# Mutations in a nanobody against an ArsR-type helix-turn-helix protein

The nanobody (VHH) covered a largely helical surface of a bacterial HTH arsR-type domain-containing protein, where leucines from near both ends of the chain lay beside charged residues. All structures and effects on binding were computed, so they are presumably reasonable estimates but not measurements.

Target sequence: MPRQPQSPEPDEIELGAVLSALADPHRRRVVRALVHDVDASERSCTSFGLDLSKSTRSHHFKVLREAGLVRQVDRGNRSGVTLRRQDLDARFPGLLALIGDEDGD

Starting nanobody sequence: EVQLQESGGGLVQAGGSLRLSCAASGSTFSSSFMGWYRQAPGKQREVVAVISSRGSTLYVDSVKGRFTISRDNAKNTVYLQMNSLKPEDTAVYYCNVVFGEGGPPPEWGKGTLVTVSS

In silico complex, binder last:
């Protein structure tokens, strides 16, 4: 019985869907933080400083998972998030560098 | 408010080249991520290339190695150099903001038609 939402296989990730998922500033903030994380550690879904309701936050992570940007794991009392860095670097060389290049206007 | 005007399209034979330009008027071009998109008849508009505010670039697989996106912030202009054109590149090409300042996205321009004959 699966406990985690469906995510695309690496060769099914589409650039247009990725860019659409990143149109929202909250989702960009999450992904940029993960891109800049030097040790690529799993982070709690609540660690990104999003001042949002639990349901709105959950929706944003669902959108990120379904676009293929993150992997999310249920740890019982928390939900952990990692960037699908190897998949994204292989599929779209330069994408993560481009996302990290936003200067926070 | 940003307004966008595409130019440089035309009819070209397969294997040929074209250079598209996108003049942006309005406030915050230099801080925006810009993109080129295309729409073939009966199909949805799709992203082709993206350039960050600092010049990092990204391309869809179908154009990698053939198309080059660039920008000139002093002129508020984005370019798309298209080489080794194929008939499947035939489309109306548009530019727009990909990631902006949080205001409403600009309306699409009229686009510029590129027709590649075999």
């Amino acid at each position: 019985m699966p406990r985690q939402p469906q995510s695309p296989e690496p060769d099914e990730i589409e650039l247009g869907a990725v860019l659409s998922a990143l149109a929202d500033p909250h989702r960009r903030r999450v992904v940029r933080a993960l891109v800049h994380d030097v040790d690529a550690s799993e982070r709690s879904c609540t660690s990104f400083g999003l001042d949002l309701s639990k349901s709105t936050r959950s929706h944003h992570f669902k959108v990120l998972r379904e676009a293929g940007l993150v992997r999310q794991v249920d740890r019982g009392n928390r939900s952990g998030v990692t960037l699908r860095r190897q998949d994204l670097d292989a599929r779209f060389p330069g994408l993560l560098a481009l996302i990290g290049d936003e200067d926070g206007d | 408010e940003v307004q966008l005007q595409e130019s440089g399209g035309g009819l070209v034979q397969a294997g040929g080249s074209l250079r598209l330009s996108c003049a942006a008027s309005g406030s915050t071009f230099s801080s925006s991520f810009m993109g080129w998109y295309r729409q073939a008849p009966g199909k949805q508009r799709e992203v082709v290339a993206v350039i960050s505010s600092r010049g990092s670039t990204l391309y869809v697989d179908s154009v990698k190695g053939r198309f080059t996106i660039s920008r000139d912030n002093a002129k508020n202009t984005v370019y798309l150099q298209m080489n080794s054109l194929k008939p499947e590149d035939t489309a109306v090409y548009y530019c727009n903001v990909v990631f902006g300042e949080g205001g409403p996205p600009p309306e699409w321009g009229k686009g510029t038609l590129v027709t590649v004959s075999s």

Numbering is sequential along each chain and follows no antibody scheme. Residues belong to the binder unless marked as the target's. Each candidate was built from and compared with the reference, the best design up to that point.

## S31L, S52K and S56A

S31 (CDR1) had no steady contact. In CDR2, S52 lay against target L98 and hydrogen-bonded to target D101, while S56 grazed target L98. The variant was predicted to bind far less strongly than the reference. No reliable pose emerged, leaving the cause unresolved.

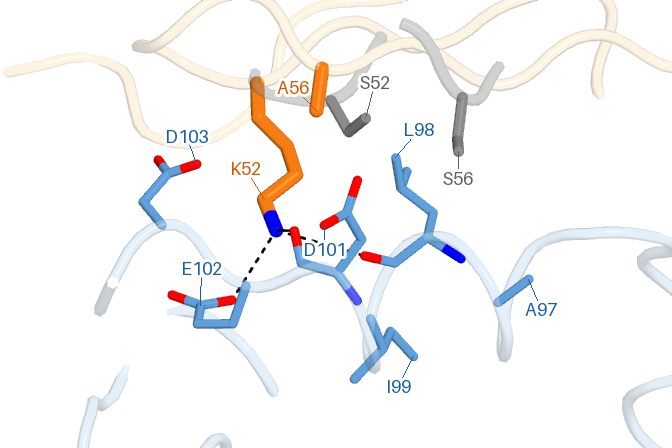
S52K and S56A near target L98, D101 and E102, with old side chains gray, new ones orange and target residues blue. Throughout, dashed lines are the polar contacts of just the one model drawn; the text follows the consensus of the predictions, so the two can differ.

## S31N, P104D and P106A

Neither S31 nor the CDR3 prolines P104 and P106 made steady contact. These changes left the predicted affinity essentially unaltered and were not kept. N31 only brushed target D103 and G104, and D104 and A106 stayed uninvolved, which probably explains the tolerance.

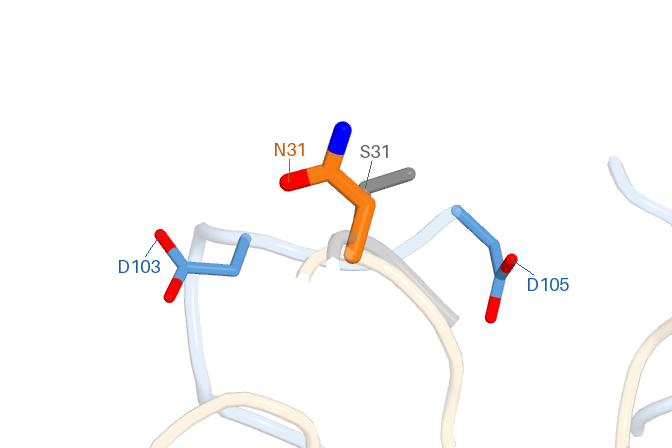
S31N near target D103 and D105.

## S52R, S56N and F99L

S52 contacted target L98 and D101, S56 grazed target L98, and F99 (CDR3) rested on target L22 and R28. Predicted binding after these mutations was weaker. R52 formed a salt bridge with target D101, but R54 stopped packing there, N56 made no steady contact and L99 retained only target L22. The new charge pair apparently did not offset these losses.

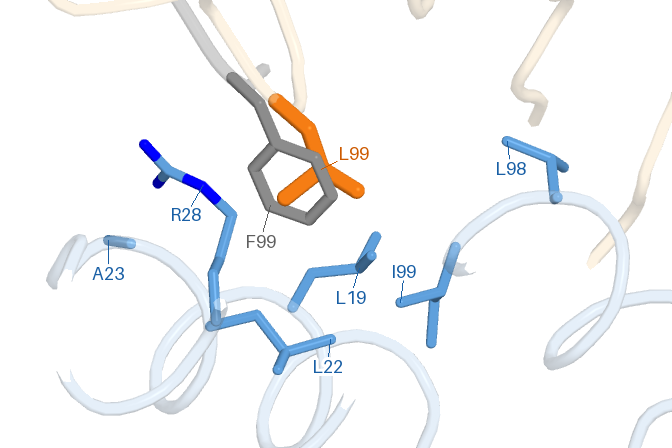
F99L near target L19, L22 and R28.

## V98F and E101D

In CDR3, V98 lightly touched target L19, and E101 lay near the like-charged target D105. The variant was expected to bind much less strongly than the reference. No pose could be trusted; phenylalanine may have crowded the interface, but neither mutation was tested alone.

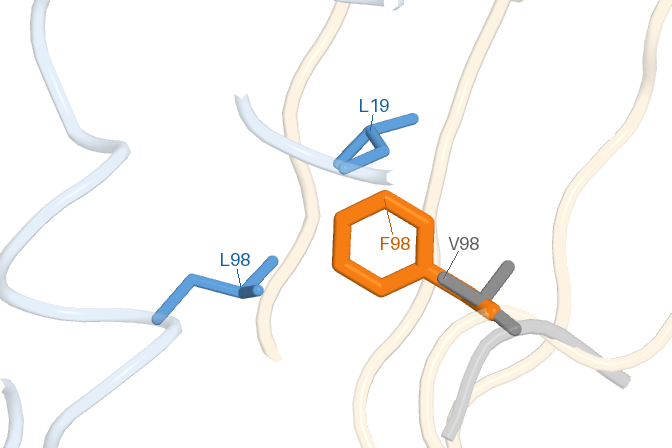
V98F near target L19 and L98.

## S56G and F99L

S56 skimmed target L98, and F99 lay against target L22 and R28. The pair scarcely altered the modelled affinity and was not kept. G56 and L99 preserved those contacts, while R54 gained a hydrogen bond to the backbone of target D101 and a salt bridge with target D103. Leucine seemed an adequate hydrophobic substitute in this setting.

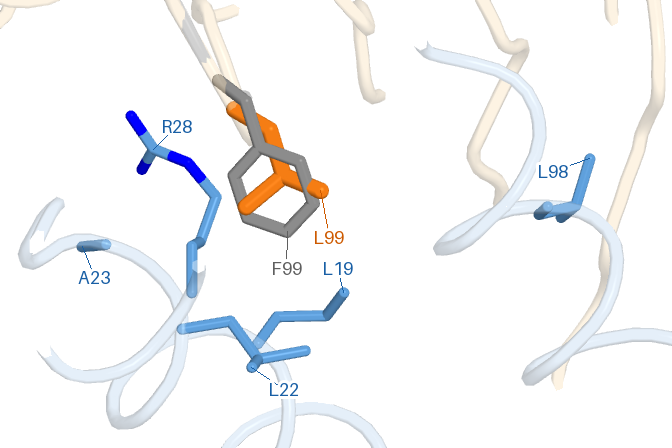
F99L beside target L22, A23 and R28.

## S31T and F99G

S31 was free of steady contacts, whereas F99 covered target L22 and R28. Computed binding after these mutations was weaker. T31 remained uninvolved, and G99 offered only a backbone hydrogen bond to target R28. Lost hydrophobic packing was the likely cause.

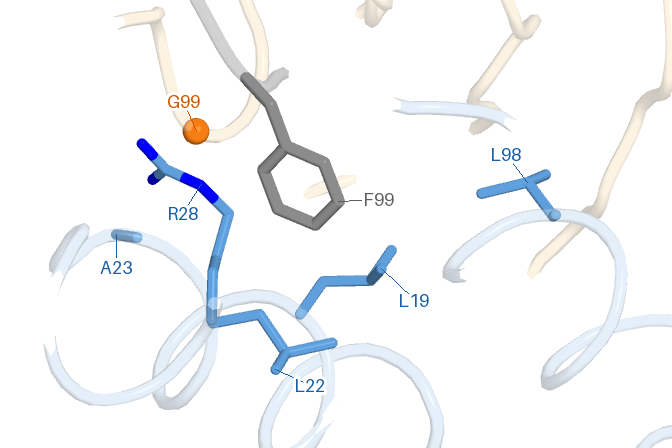
F99G near target L19, L22 and R28.

## G55D

G55 (CDR2) had no stable contact with the target. The variant was predicted to bind about as strongly as the reference, which was retained. D55 also stayed clear of the target, and a new salt bridge between R54 and target D103 brought no evident benefit.

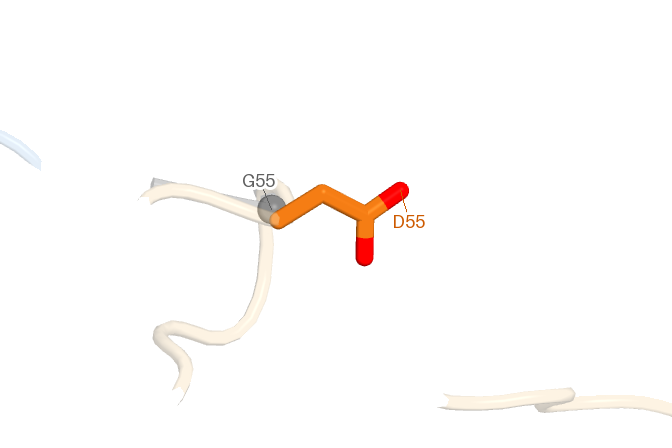
G55D, with no target residue close enough to be drawn.

## G102Y and P105A

Neither G102 nor P105, both in CDR3, touched the target steadily. These changes increased the predicted affinity, and the candidate became the reference. Y102 and A105 made no steady contact either. R54 gained a salt bridge with target D103, while framework residues V60 and D61 lost their contacts with target L15 and R91, respectively. The contacts did not explain the gain; altered loop conformation was one possibility.

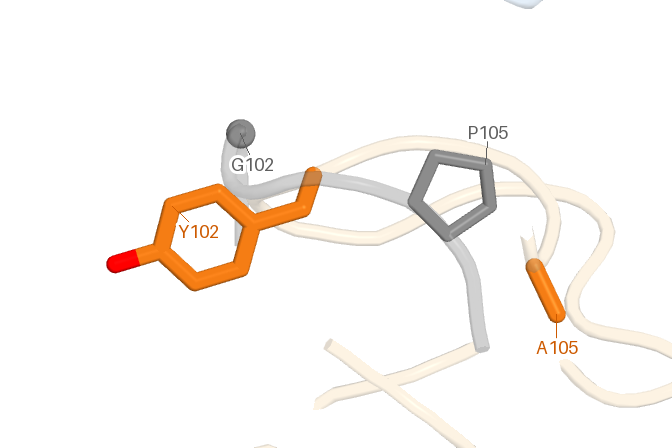
G102Y and P105A, with no target residue near enough to be shown.

## R54N and S56D

R54 (CDR2) formed salt bridges with target D101 and D103, and S56 now hydrogen-bonded to target D101. Modelled binding after these mutations was weaker. N54 hardly reached target D101, D56 placed a like charge beside it, and S52 lost its hydrogen bond. The V60 and D61 contacts returned, but a more negative CDR2 probably suited this acidic patch poorly.

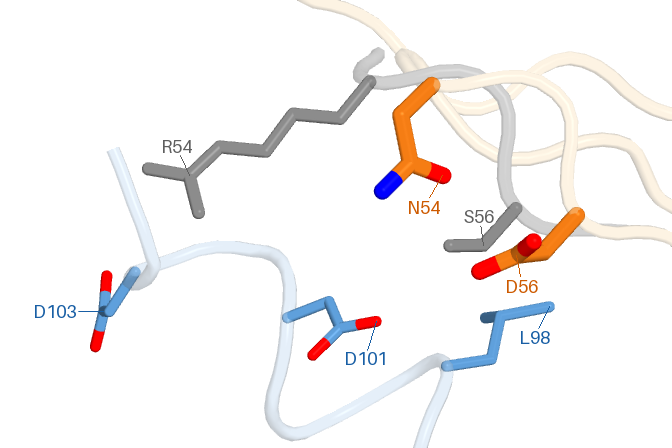
R54N and S56D near target L98, D101 and D103.

## S52H

S52 hydrogen-bonded to target D101. The histidine variant was predicted to bind more strongly and became the reference. In a shifted pose, H52 packed against target L98, both H52 and S32 hydrogen-bonded to target E102, and L58 reached target F92. R54 lost its bridge to target D103. Histidine plausibly helped by pairing a ring that covers leucine with a polar group that meets glutamate.

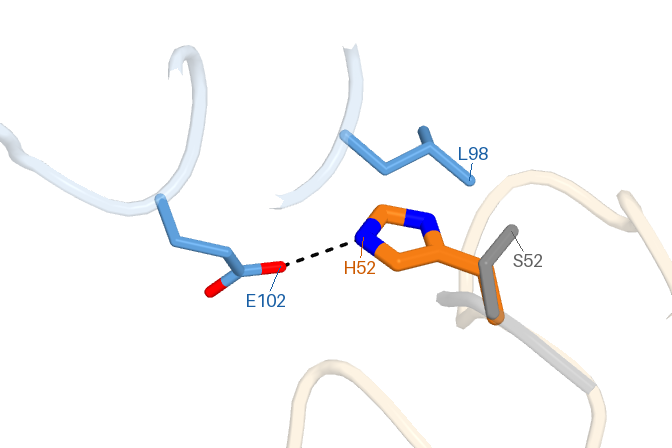
S52H near target L98 and E102, with the old binder laid onto the new pose.

## F33H and F99R

F33 (CDR1) rested on target L98, and F99 on target L19, L22 and R28. These changes sharply decreased the predicted affinity. The pose moved, H33 only brushed the target, R99 lost steady contact and V98 left target L19. Both hydrophobic anchors were probably compromised, and arginine may also have been repelled by target R28.

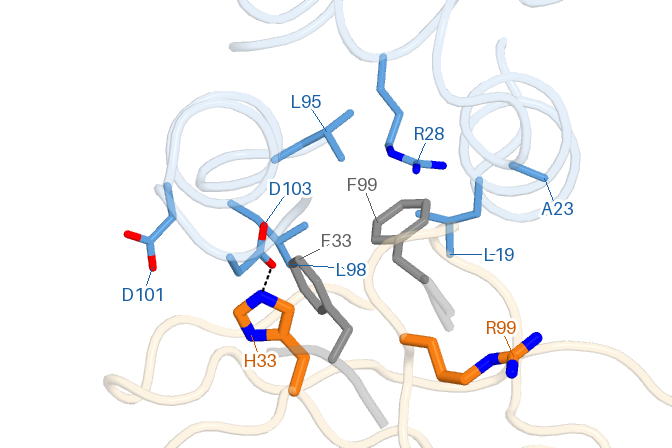
F33H and F99R near target L19, R28, L98 and D101.

## S31T and F33H

S31 had no steady partner, and F33 lay on target L98. Expected binding after these mutations was weaker. T31 grazed target D103 and G104, and H33 still met target L98, but the pose shifted. S32 and H52 lost their hydrogen bonds to target E102, with H52 turning to target D101. The smaller, more polar ring may have been a poorer anchor.

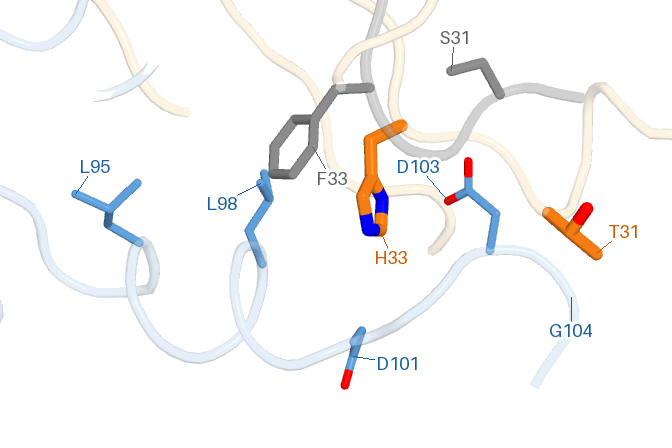
S31T and F33H near target L98, D101 and D103.

## S31T, H52S and L58V

S31 lacked steady contacts, H52 engaged target L98 and E102, and L58 (CDR2) packed against target L15, F92 and L95. The variant was predicted to bind more strongly and became the reference. T31 made no steady contact, S52 regained its hydrogen bond to target D101, and V58 kept leucine's partners. In the shifted pose, F33, V47 and V50 gained packing on target D101, L15 and L98, respectively, although R54 lost its bridge to target D101. The shorter valine may have allowed closer seating, but its contribution was not isolated.

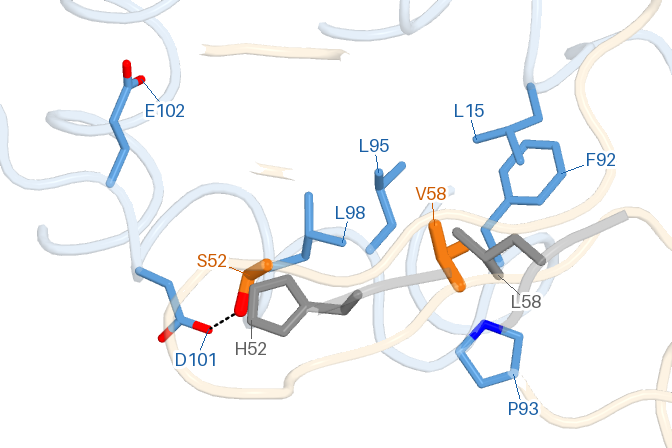
H52S and L58V near target L15, F92, L95, L98 and D101.

## F33L, S52Y and F99E

F33 contacted target L98, D101 and E102; S52 met target L98 and D101; and F99 covered target L19, L22 and R28. These changes greatly decreased the computed affinity. No dependable pose was found. Removing both phenylalanines, with a charge introduced beside target leucines, was a plausible cause.

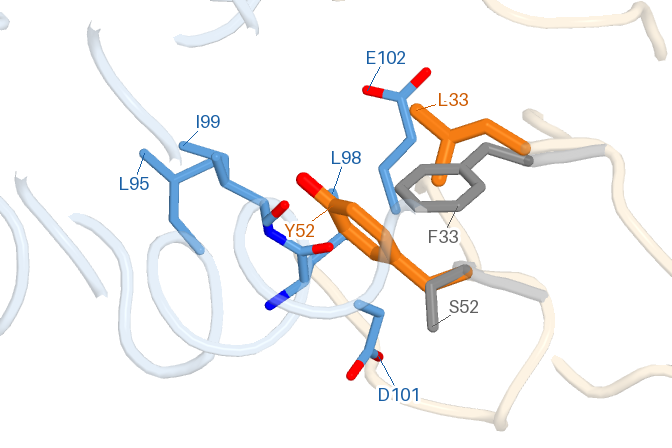
F33L and S52Y near target L98, D101 and E102, with the variant laid onto the earlier pose.

## F33K and V58W

F33 lay across target L98, D101 and E102, and V58 against target L15, F92 and L95. Predicted binding after these mutations was far weaker. The complex could not be modelled with confidence. Lysine may have covered target L98 poorly, and tryptophan may have been too bulky.

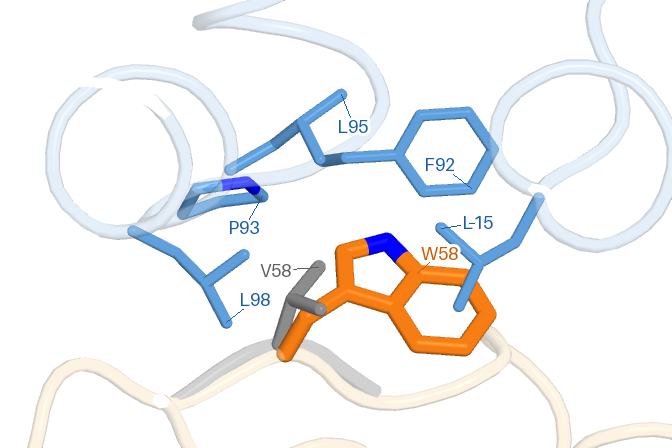
V58W near target L15, F92 and L95, with the variant laid onto the earlier pose.

## S56N and V58W

S56 touched target L98 and hydrogen-bonded to target D101, while V58 met target L15, F92 and L95. The variant was expected to bind far less strongly than the reference. N56 kept the hydrogen bond, and W58 reached target G94, L98 and the backbone of target P93. However, the pose shifted, and V60 and D61 lost target L15 and R91. The large ring probably wedged the framework away.

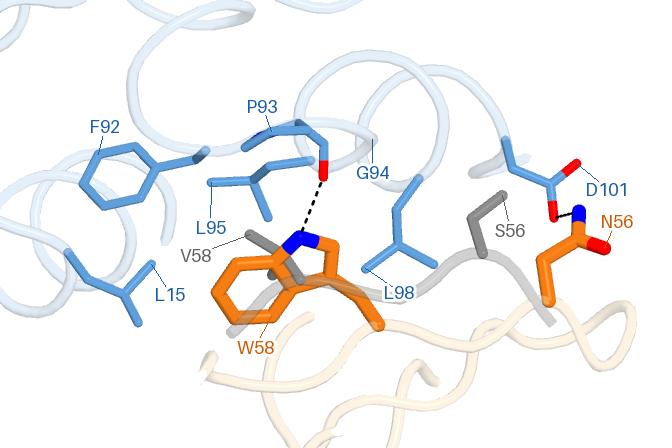
S56N and V58W near target L15, P93, L95, L98 and D101.

## V58R

V58 occupied the hydrophobic patch of target L15, F92 and L95. This change markedly decreased the predicted affinity. No credible pose remained, presumably because a long, charged side chain fitted poorly in a nonpolar site near target R91.

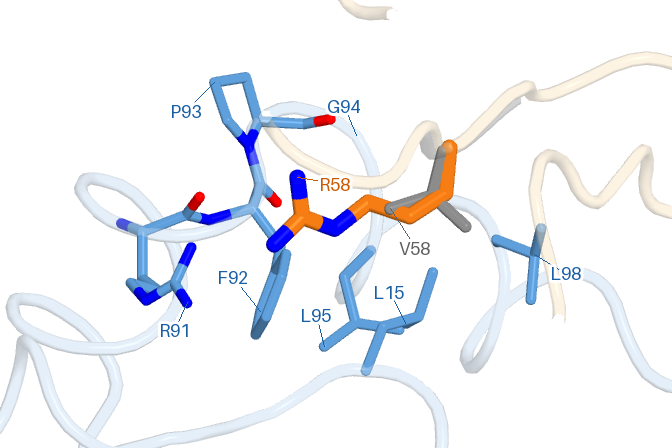
V58R near target L15, R91, F92 and L95, with the variant laid onto the earlier pose.

## F33D

F33 packed against target L98, D101 and E102. Modelled binding after F33D was much weaker. D33 only grazed target L98, and extra packing by V58 did not compensate. Aspartate likely removed hydrophobic cover while bringing negative charge toward an acidic patch.

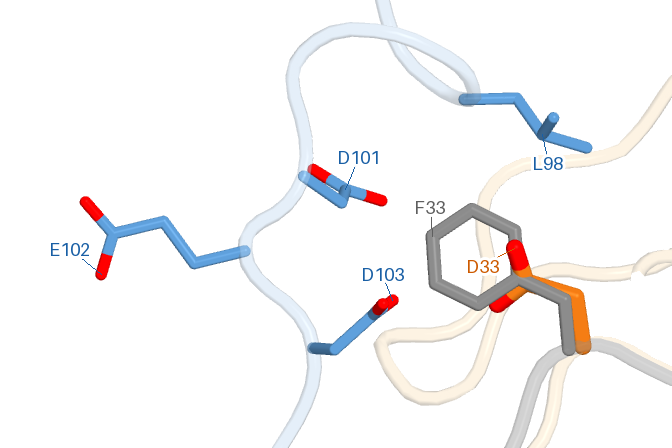
F33D near target L98, D101 and E102.

## S52T and V58F

S52 contacted target L98 and D101, and V58 contacted target L15, F92 and L95. The variant was predicted to bind far less strongly than the reference. T52 kept the hydrogen bond to target D101, and F58 added target L98, but F33 lost target D101, and V60 and D61 again lost their partners. The parallel with V58W suggested excess bulk, although S52T may have contributed.

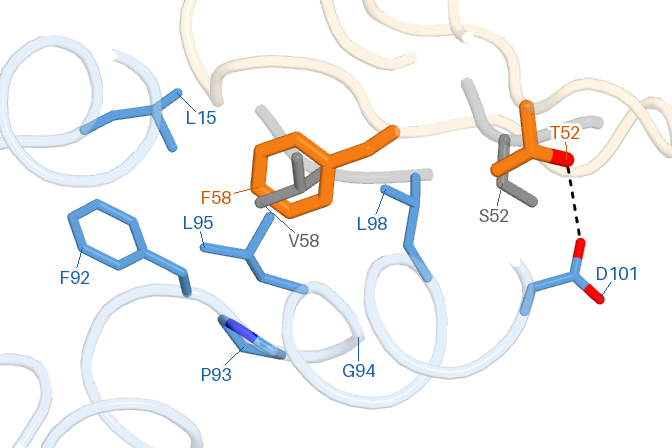
S52T and V58F near target L15, F92, L95, L98 and D101.

## The final design and the target's preferences

The best design came from the S31T, H52S and L58V candidate and differed from the start by S31T, L58V, G102Y and P105A. Its interface was modelled with confidence, and its predicted binding was far stronger than that of the starting nanobody.

Final sequence: EVQLQESGGGLVQAGGSLRLSCAASGSTFSTSFMGWYRQAPGKQREVVAVISSRGSTVYVDSVKGRFTISRDNAKNTVYLQMNSLKPEDTAVYYCNVVFGEYGPAPEWGKGTLVTVSS

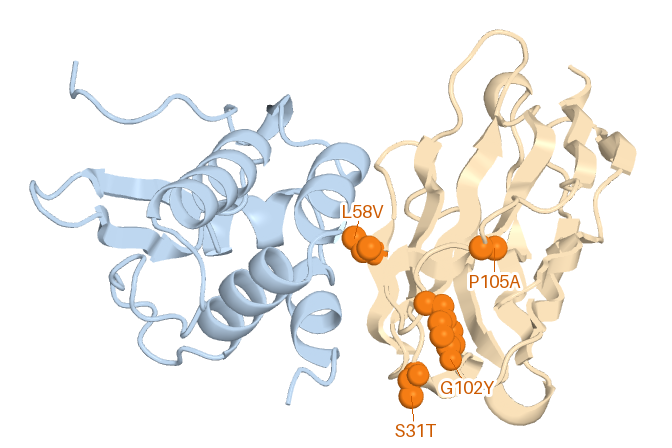
The whole final complex, with the target pale blue, the binder pale orange and side chains that differ from the start as orange spheres.

The predictions favored hydrophobic cover for the target's leucines: phenylalanine at binder position 33 over target L98, phenylalanine or possibly leucine at 99 beside target L22 and R28, and a compact aliphatic residue at 58 against target L15, F92 and L95. V47, V50, V60 and V98 completed this surface, and D61 paired with target R91.

At the acidic edge around target D101 and E102, the predictions favored hydrogen-bond donors, namely serine or histidine at 52 and serine at 56, with R54 nearby. Candidates fared poorly with charge at 33, 58 or 99, aromatic bulk at 58 or 98, or aspartate at 56 without R54, although most of these mutations were tested only in combination. Added contacts or salt bridges did not by themselves ensure stronger predicted binding.